Substitutions in a nanobody modelled against a WD repeat beta-propeller

A tryptophan on a beta strand, surrounded by valine, leucine, isoleucine and alanine side chains, marks a largely hydrophobic site on the WD repeat-containing protein 54 beta-propeller domain-containing protein of Hemiselmis andersenii. All structures and binding effects here are computed, not measured, and may be mistaken.

Target sequence: MRAPGECITAVRLRANLCIASTVLGKIFIFNVDSRAIIADIQAHARACAAIAIHPLNLVIASVSEDTHWVVWNLDRVEKQEIEAIASGTVKDKMLCGVSFTGERGKDLHLAAFDSEYIFHLEGDPVPG

Starting nanobody: QVQLVETGGGLVQTGGSLRLSCKASGRISSVLAFGWFRQAPGKERDFVAKIERVYGWTTYADSVKGRFTISRDNASNMVYLLMNNLKPEDTAVYYCAAEVPLRRGGRPLFEFAYWGQGTQVTVSS

Structure prediction before any mutation:
């Protein structure tokens, strides 16, 4: 199974979904059972360097050399309904890594090219 | 589609504290983040802080980091800005704003498209 005509930067699997990012800033989502592309997102202006999948929800984060990060809700991806539910930028930093971290995936960590720092987005405390 | 109403502004002395509140109503599910901005007389509107609606991730302008805290209560659709150690240069009209997606499909663009009418904060010497 392959993305149409583009250099792939990252691949992630969850259940029957294969999620791939490209050097042109796109995200392709494939159903591995049907072997069909079910979504094609022009997510970023530059290469989409990395993708993370939330540990508990059908949610992904994408990061790009365009300095932006975006979080996408994929709950309705089979209906081709994909919504951004959070976004931001790390000023002047080309992002190259992303991970949901912390208890129940409440946090986001971001890595950037030529940076000695990891950027931490700390979420709400997890109840009980 | 989103209405925002600020309260809590007023006069406070240097070093003092104040908490601004913002009540959001309407189509809240479309909102990615809430923000606070401020505008001093004769100046451009400046970013102060934002909080992501779903995850609670916060971002602050360098000038307020460590002194201001943004928070929200999604159950009541309230957004707050706790301002500590206030300085005369914090004097401004403070605006609550909501960030939404501008278009579907293509590369996403996000904009603070909904704004309250503002509340005055004055910090005296």
């Amino acid at each position: 199974m392959r993305a149409p005509g583009e250099c792939i930067t990252a691949v992630r699997l969850r259940a029957n979904l294969c999620i791939a990012s490209t050097v042109l800033g796109k995200i392709f989502i494939f159903n591995v059972d049907s072997r069909a592309i079910i979504a094609d997102i022009q997510a970023h202006a530059r290469a989409c360097a990395a993708i993370a999948i939330h540990p508990l929800n059908l949610v992904i984060a994408s990061v790009s050399e365009d300095t932006h990060w975006v979080v996408w809700n994929l709950d309705r991806v089979e209906k081709q309904e994909i919504e951004a539910i959070a976004s931001g930028t790390v000023k002047d930093k080309m992002l190259c890594g992303v991970s949901f971290t912390g208890e129940r995936g409440k946090d986001l960590h971001l890595a950037a090219f030529d940076s000695e720092y990891i950027f931490h987005l700390e979420g709400d405390p997890v109840p009980g | 589609q989103v209405q925002l109403v600020e309260t809590g502004g007023g006069l406070v002395q240097t070093g003092g504290s104040l908490r601004l509140s913002c009540k959001a109503s309407g189509r809240i599910s479309s909102v990615l983040a809430f923000g606070w901005f401020r505008q001093a007389p004769g100046k451009e509107r400046d970013f102060v802080a934002k909080i992501e609606r779903v995850y609670g991730w916060t971002t602050y302008a360098d000038s307020v980091k460590g002194r201001f805290t943004i928070s929200r209560d999604n159950a009541s659709n309230m957004v707050y800005l706790l301002m500590n150690n206030l300085k005369p240069e914090d004097t401004a009209v403070y605006y609550c704003a909501a960030e939404v997606p501008l278009r579907r499909g293509g590369r996403p663009l996000f904009e603070f498209a909904y704004w309250g009418q503002g509340t005055q904060v004055t910090v005296s010497s």

Numbering is sequential along each chain and follows no antibody scheme. The starting nanobody is the first baseline, and a substitution is carried forward only when its variant outranks the current baseline.

Grafting Arg107Met onto the baseline leaves its predicted grip about unchanged. In the binder's CDR3, arginine lies against target loop residues His44 and Ala45, and methionine keeps both and adds Gln42. A long, flexible side chain appears sufficient even without the charge. Arg107 stays.

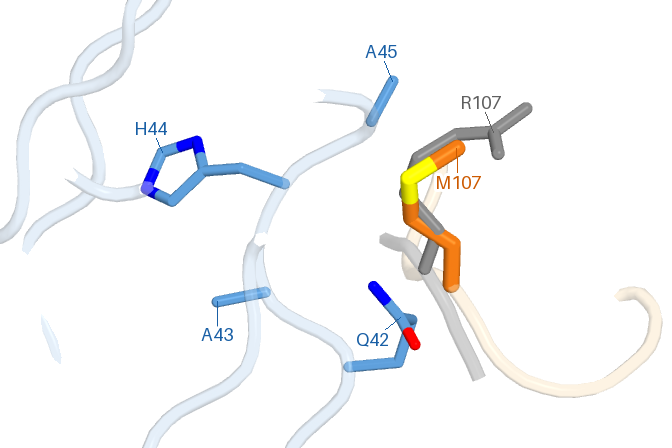
Arg107Met beside target Gln42, His44 and Ala45, with the old side chain gray, the new one orange and target residues blue. Each close-up shows one of several predicted models, with close polar atoms joined by dashes; the description keeps to bonds found in a majority of the models.

Predicted binding deteriorates sharply after Phe110His. The CDR3 phenylalanine rests on target Val70, Ala84 and Ser87, whereas the variant cannot be placed reliably. The smaller, more polar imidazole is probably a poor match for this mostly nonpolar patch.

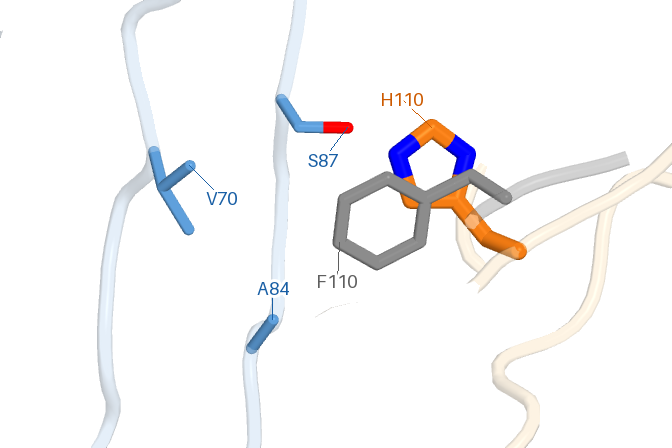
Phe110His beside target Val70, Ala84 and Ser87.

After Leu32Glu, the binder likely binds far more loosely. The CDR1 leucine covers target Ala84, Ile85 and Ala86, and with glutamate no dependable complex emerges. The cost of burying a carboxylate against these hydrocarbon side chains is a plausible cause.

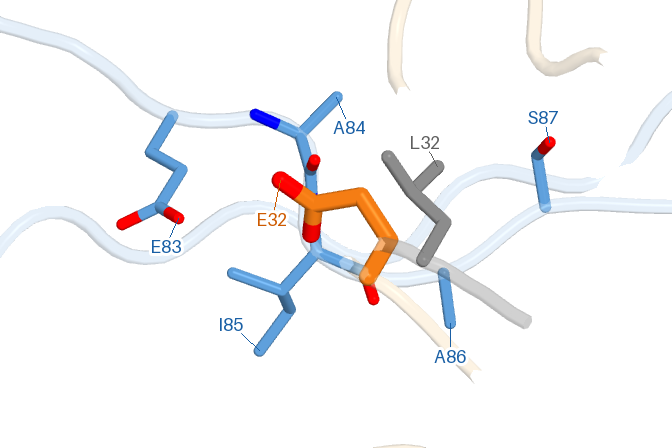
Leu32Glu beside target Glu83 through Ser87.

In the Leu32Phe+Lys50Tyr variant, modelled recognition is much poorer. The pair replaces both the leucine and a CDR2 lysine that hydrogen-bonds to the backbone of target Ser87, and the binding mode becomes uncertain. The rings may crowd the strand, but their effects cannot be separated.

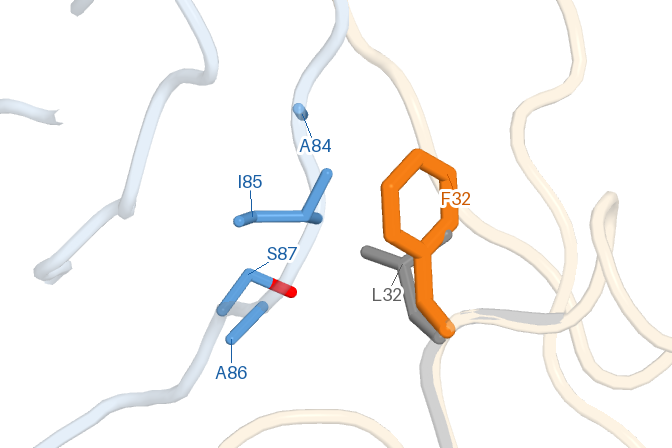
Leu32Phe, with the variant laid onto the earlier design's pose, beside target Ala84 through Ser87.

Adding Gly106Tyr+Arg107Ser to the baseline greatly loosens its predicted grip. Binder Gly106 only grazes target Gln42, while Arg107 meets His44 and Ala45 of that loop. The variant has no convincing placement, which could reflect lost glycine flexibility, the short reach of serine, or both.

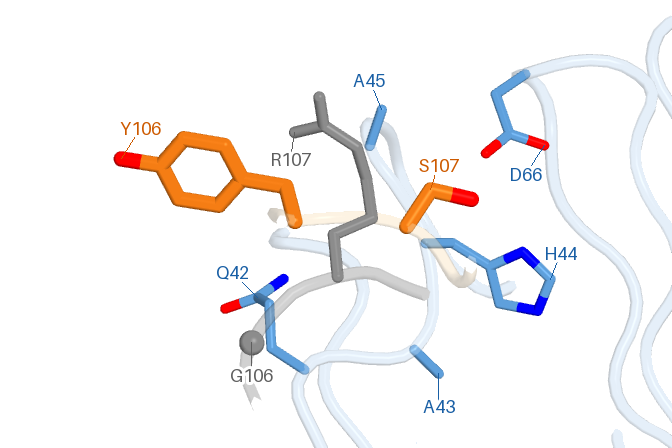
Gly106Tyr+Arg107Ser beside target Gln42 through Ala45 and Asp66.

Computed binding deteriorates severely after Tyr55Thr. The CDR2 tyrosine makes only light contact with the target, including Val59, Val71 and Ile85, yet threonine yields no reliable complex. Such faint contacts do not explain the size of the loss.

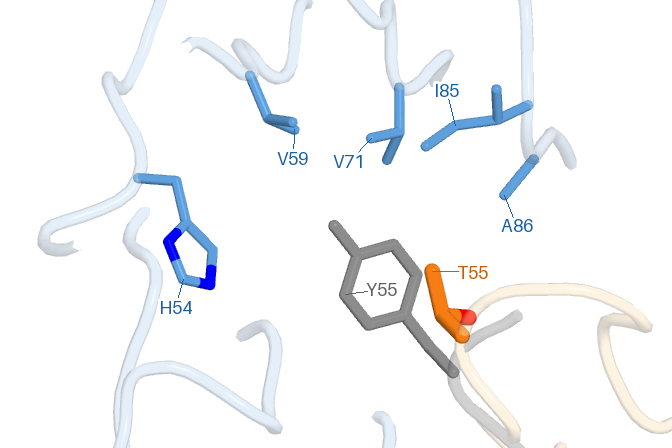
Tyr55Thr beside target Val59, Val71 and Ile85.

After Trp57Phe+Pro108Ala, the binder is expected to bind far more loosely. Trp57 in CDR2 contacts target Trp69, Val71, Leu108, Leu121 and Glu122 and hydrogen-bonds to the Lys106 backbone, while Pro108 in CDR3 meets target Ala43 and Trp72. The variant lacks a well-defined fit, perhaps because both side chains shrink, though neither can be blamed alone.

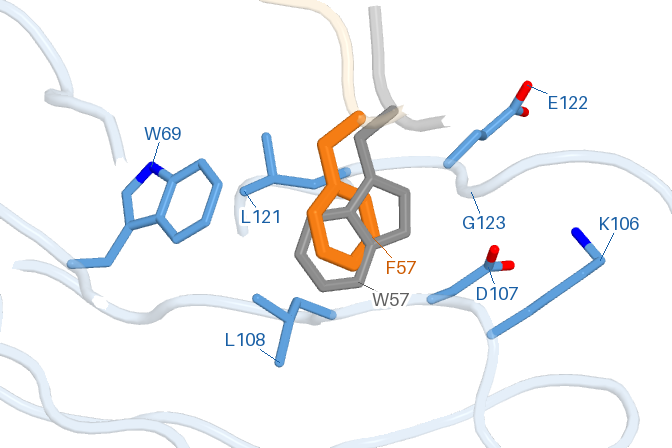
Trp57Phe beside target Trp69, Lys106, Leu108 and Leu121.

In the Tyr55Asn variant, predicted recognition is much poorer. Asparagine replaces the ring that skims target Val71 and Ile85 and, like threonine, leaves the orientation of the binder unresolved. The two steps suggest that a small polar side chain cannot stand in for an aromatic one here.

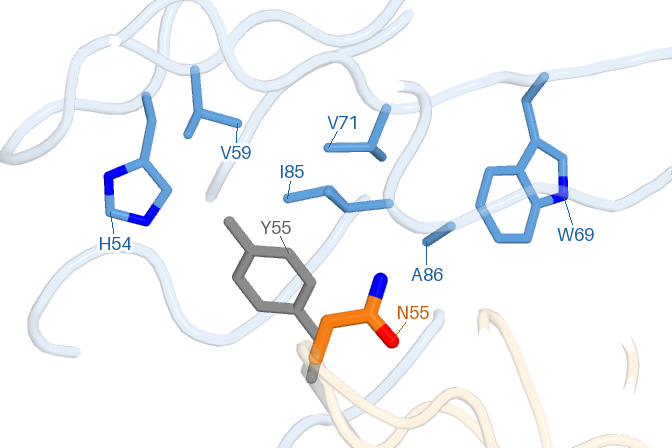
Tyr55Asn, with the variant laid onto the earlier design's pose, beside target Val59, Trp69, Val71 and Ile85.

Grafting Leu32Lys onto the baseline loosens its modelled grip. Lysine trades the contacts with target Ala84, Ile85 and Ala86 for a salt bridge to Glu83. Binder Tyr55 gains contact with target Ile85 and a hydrogen bond to Asn57, but binder Glu52 and Trp57 both lose target Trp69. The new interactions apparently do not repay the lost packing.

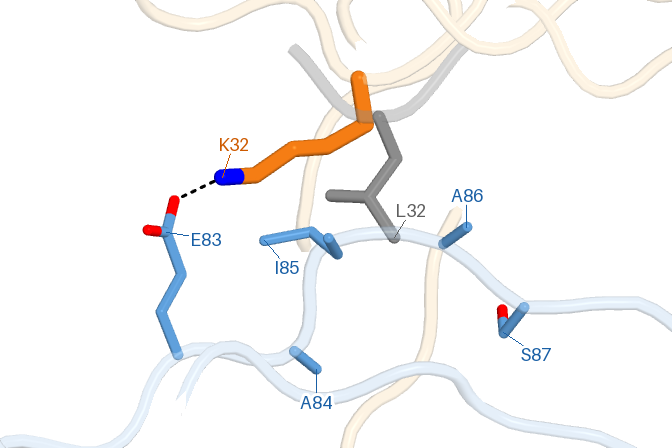
Leu32Lys beside target Glu83 through Ser87.

Predicted binding improves after Glu52Gln. This CDR2 position keeps its contacts with target Trp69 and Ala86 and gains a hydrogen bond to the Ser87 backbone, while binder Tyr55 settles against target Val71 and Ile85. The amide can donate a hydrogen bond, unlike the carboxylate, and is probably easier to bury. This variant becomes the baseline.

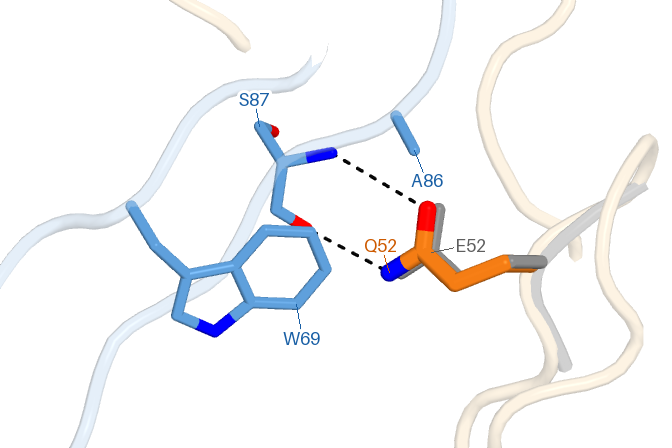
Glu52Gln beside target Trp69, Ala86 and Ser87.

After Tyr55Thr on this new baseline, the binder likely binds far more loosely. Threonine gives up target Val71 and Ile85 and merely brushes Ala86, Gly123 and Asp124. Binder Val54 and Trp57 pick up target Ile85 and Ala86, respectively, but seem unable to make up for the ring.

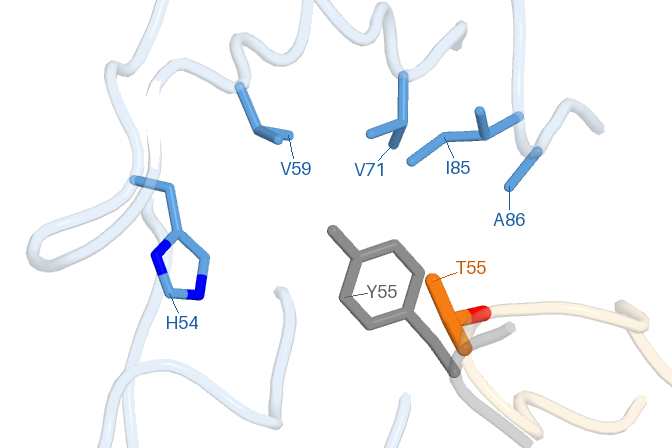
Tyr55Thr beside target Val71, Ile85 and Ala86.

In the Leu32Ile+Val54Ser variant, computed recognition is poorer. Isoleucine keeps target Ile85 and Ala86 but loses Ala84, and serine hydrogen-bonds to the backbone of Ile85, a residue that valine hardly reaches. Binder Tyr55 shifts from target Val71 and Ile85 to His54 and a backbone hydrogen bond with Asp124. Lost hydrophobic contact may outweigh the polar gains, although neither substitution is isolated.

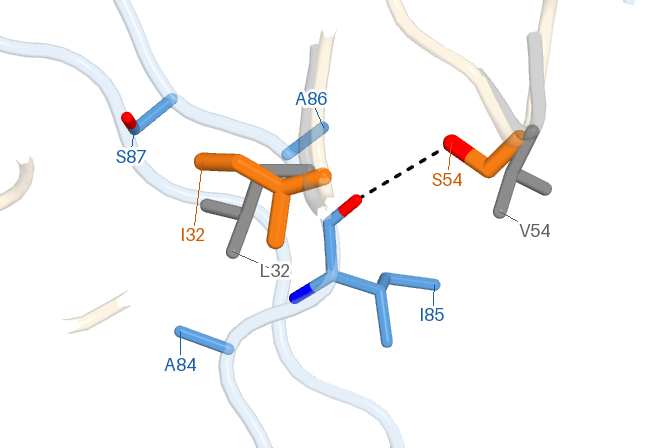
Leu32Ile+Val54Ser beside target Ala84 through Ser87.

Adding Tyr55Phe+Arg103Tyr to the baseline improves its predicted grip. Phe55 retains target Val71 and Ile85 and adds Ala86 and Phe100, and binder Leu32 extends to target Ser87. Position 103 in CDR3 has no persistent target contact before or after. Removing the hydroxyl plausibly seats ring 55 better among nonpolar residues, but a contribution from Tyr103 cannot be excluded. Both substitutions enter the baseline.

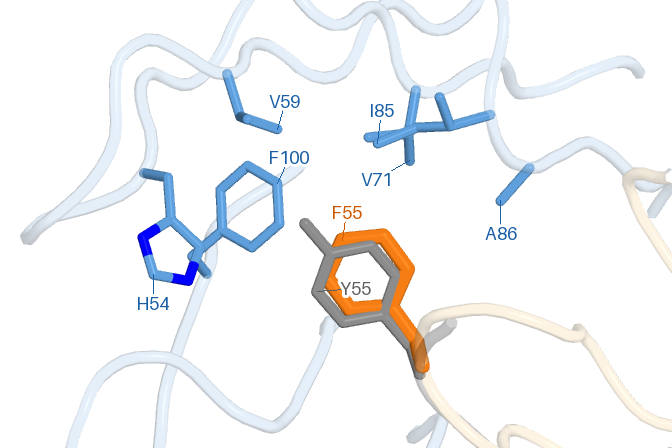
Tyr55Phe beside target Val71, Ile85, Ala86 and Phe100.

Modelled binding deteriorates sharply after Leu32Gln. Glutamine holds target Ile85 and Ala86 but loses Ala84 and Ser87. Even without a charge, a polar side chain appears to cover this strand less well than leucine.

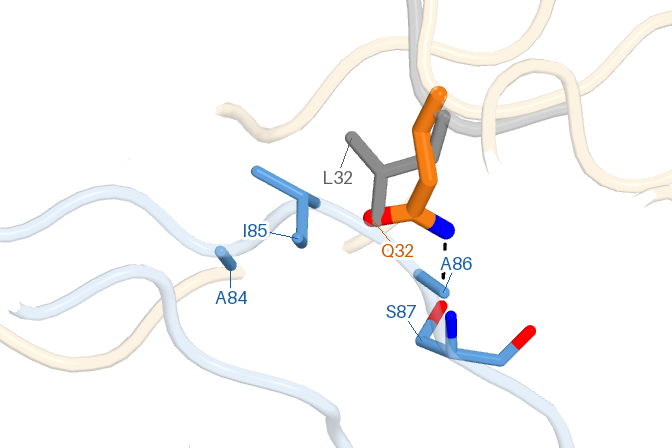
Leu32Gln beside target Ala84 through Ser87.

After Trp57Tyr, the binder likely binds much more loosely. Tyrosine preserves the hydrogen bond to the target Lys106 backbone and most neighbouring contacts, and adds Gly123, but no longer reaches Val71. Among other changes, binder Phe55 loses target Phe100 and gains a backbone hydrogen bond with Asp124. The larger indole probably fills the hydrophobic surface more completely and supports the nearby ring.

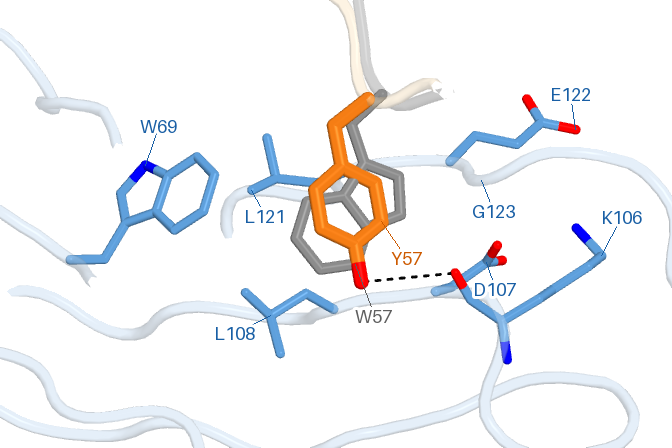
Trp57Tyr beside target Trp69, Lys106, Leu108 and Leu121.

In the Gly56Leu variant, predicted recognition is poorer. The CDR2 glycine only skims target Glu122 and Asp124. Leucine lies against Asp124, and the salt bridge from binder framework residue Arg72 to that aspartate disappears, as does the contact of binder Leu32 with target Ser87. Nonpolar bulk seems to displace a better-suited charged partner.

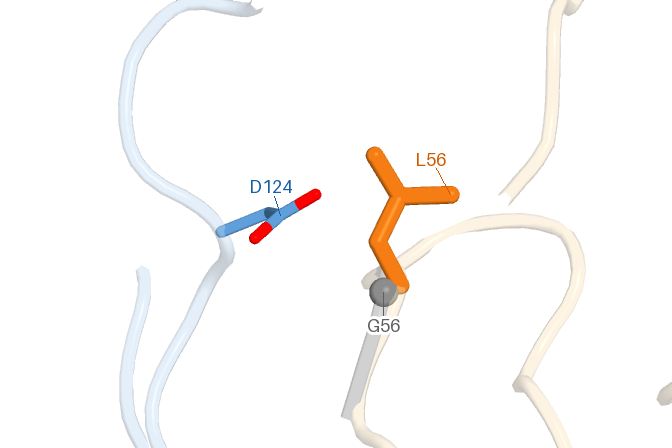
Gly56Leu beside target Asp124.

Grafting Arg107Trp onto the baseline loosens its computed grip. Arginine now spans target Gln42, Ala43, His44 and Ala45, and tryptophan keeps all but Ala43. Given the tolerance for methionine, a rigid indole may follow this loop less well than a flexible chain.

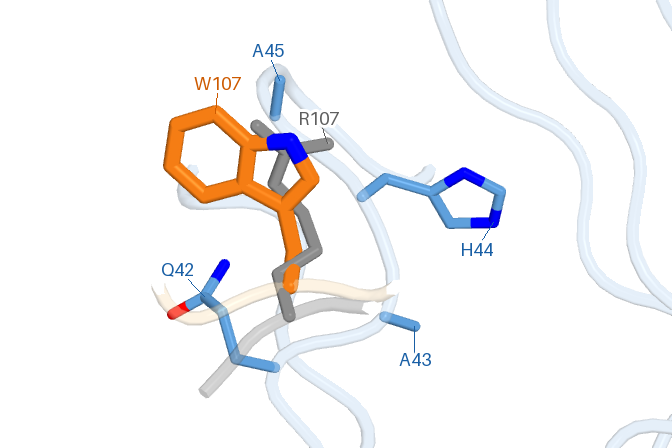
Arg107Trp beside target Gln42 through Ala45.

The best design overall carries Glu52Gln+Tyr55Phe+Arg103Tyr. It is predicted to bind far better than the starting nanobody, and its interface is modelled with confidence.

Final sequence: QVQLVETGGGLVQTGGSLRLSCKASGRISSVLAFGWFRQAPGKERDFVAKIQRVFGWTTYADSVKGRFTISRDNASNMVYLLMNNLKPEDTAVYYCAAEVPLYRGGRPLFEFAYWGQGTQVTVSS

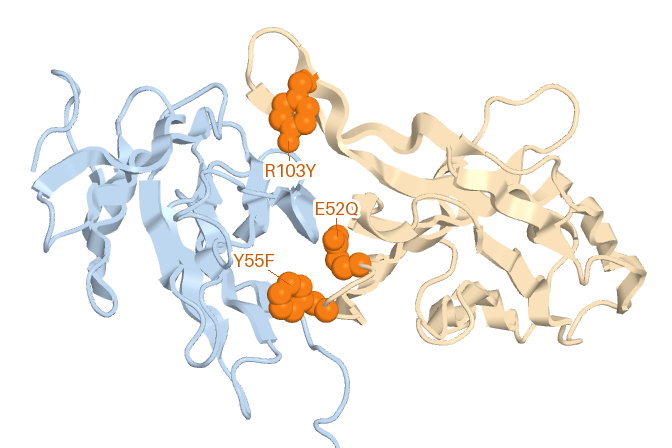
The final complex, with the target pale blue, the binder pale orange and the side chains from Glu52Gln+Tyr55Phe+Arg103Tyr as orange spheres.

The predictions favor a binder that covers the target's strands with closely fitted hydrophobic side chains. Binder Trp57 supplies a large ring for target Trp69, Val71, Leu108 and Leu121, and binder Phe55 an aromatic partner for target Val71, Ile85 and Phe100. Binder Leu32 suits target Ala84 through Ser87, and binder Phe110 suits target Val70 and Ala84. Among the binder's polar positions, the models favor neutral Gln52, which joins Lys50 in bonding to the target Ser87 backbone, and a long, flexible side chain at 107. They also favor glycine at 56, which leaves Arg72 paired with target Asp124. They disfavor charged or polar residues at binder position 32, small polar residues at 55, smaller rings at 57, histidine at 110, leucine at 56 and tryptophan at 107. Where a new hydrogen bond or salt bridge comes at the expense of hydrophobic contact, predicted binding is weaker.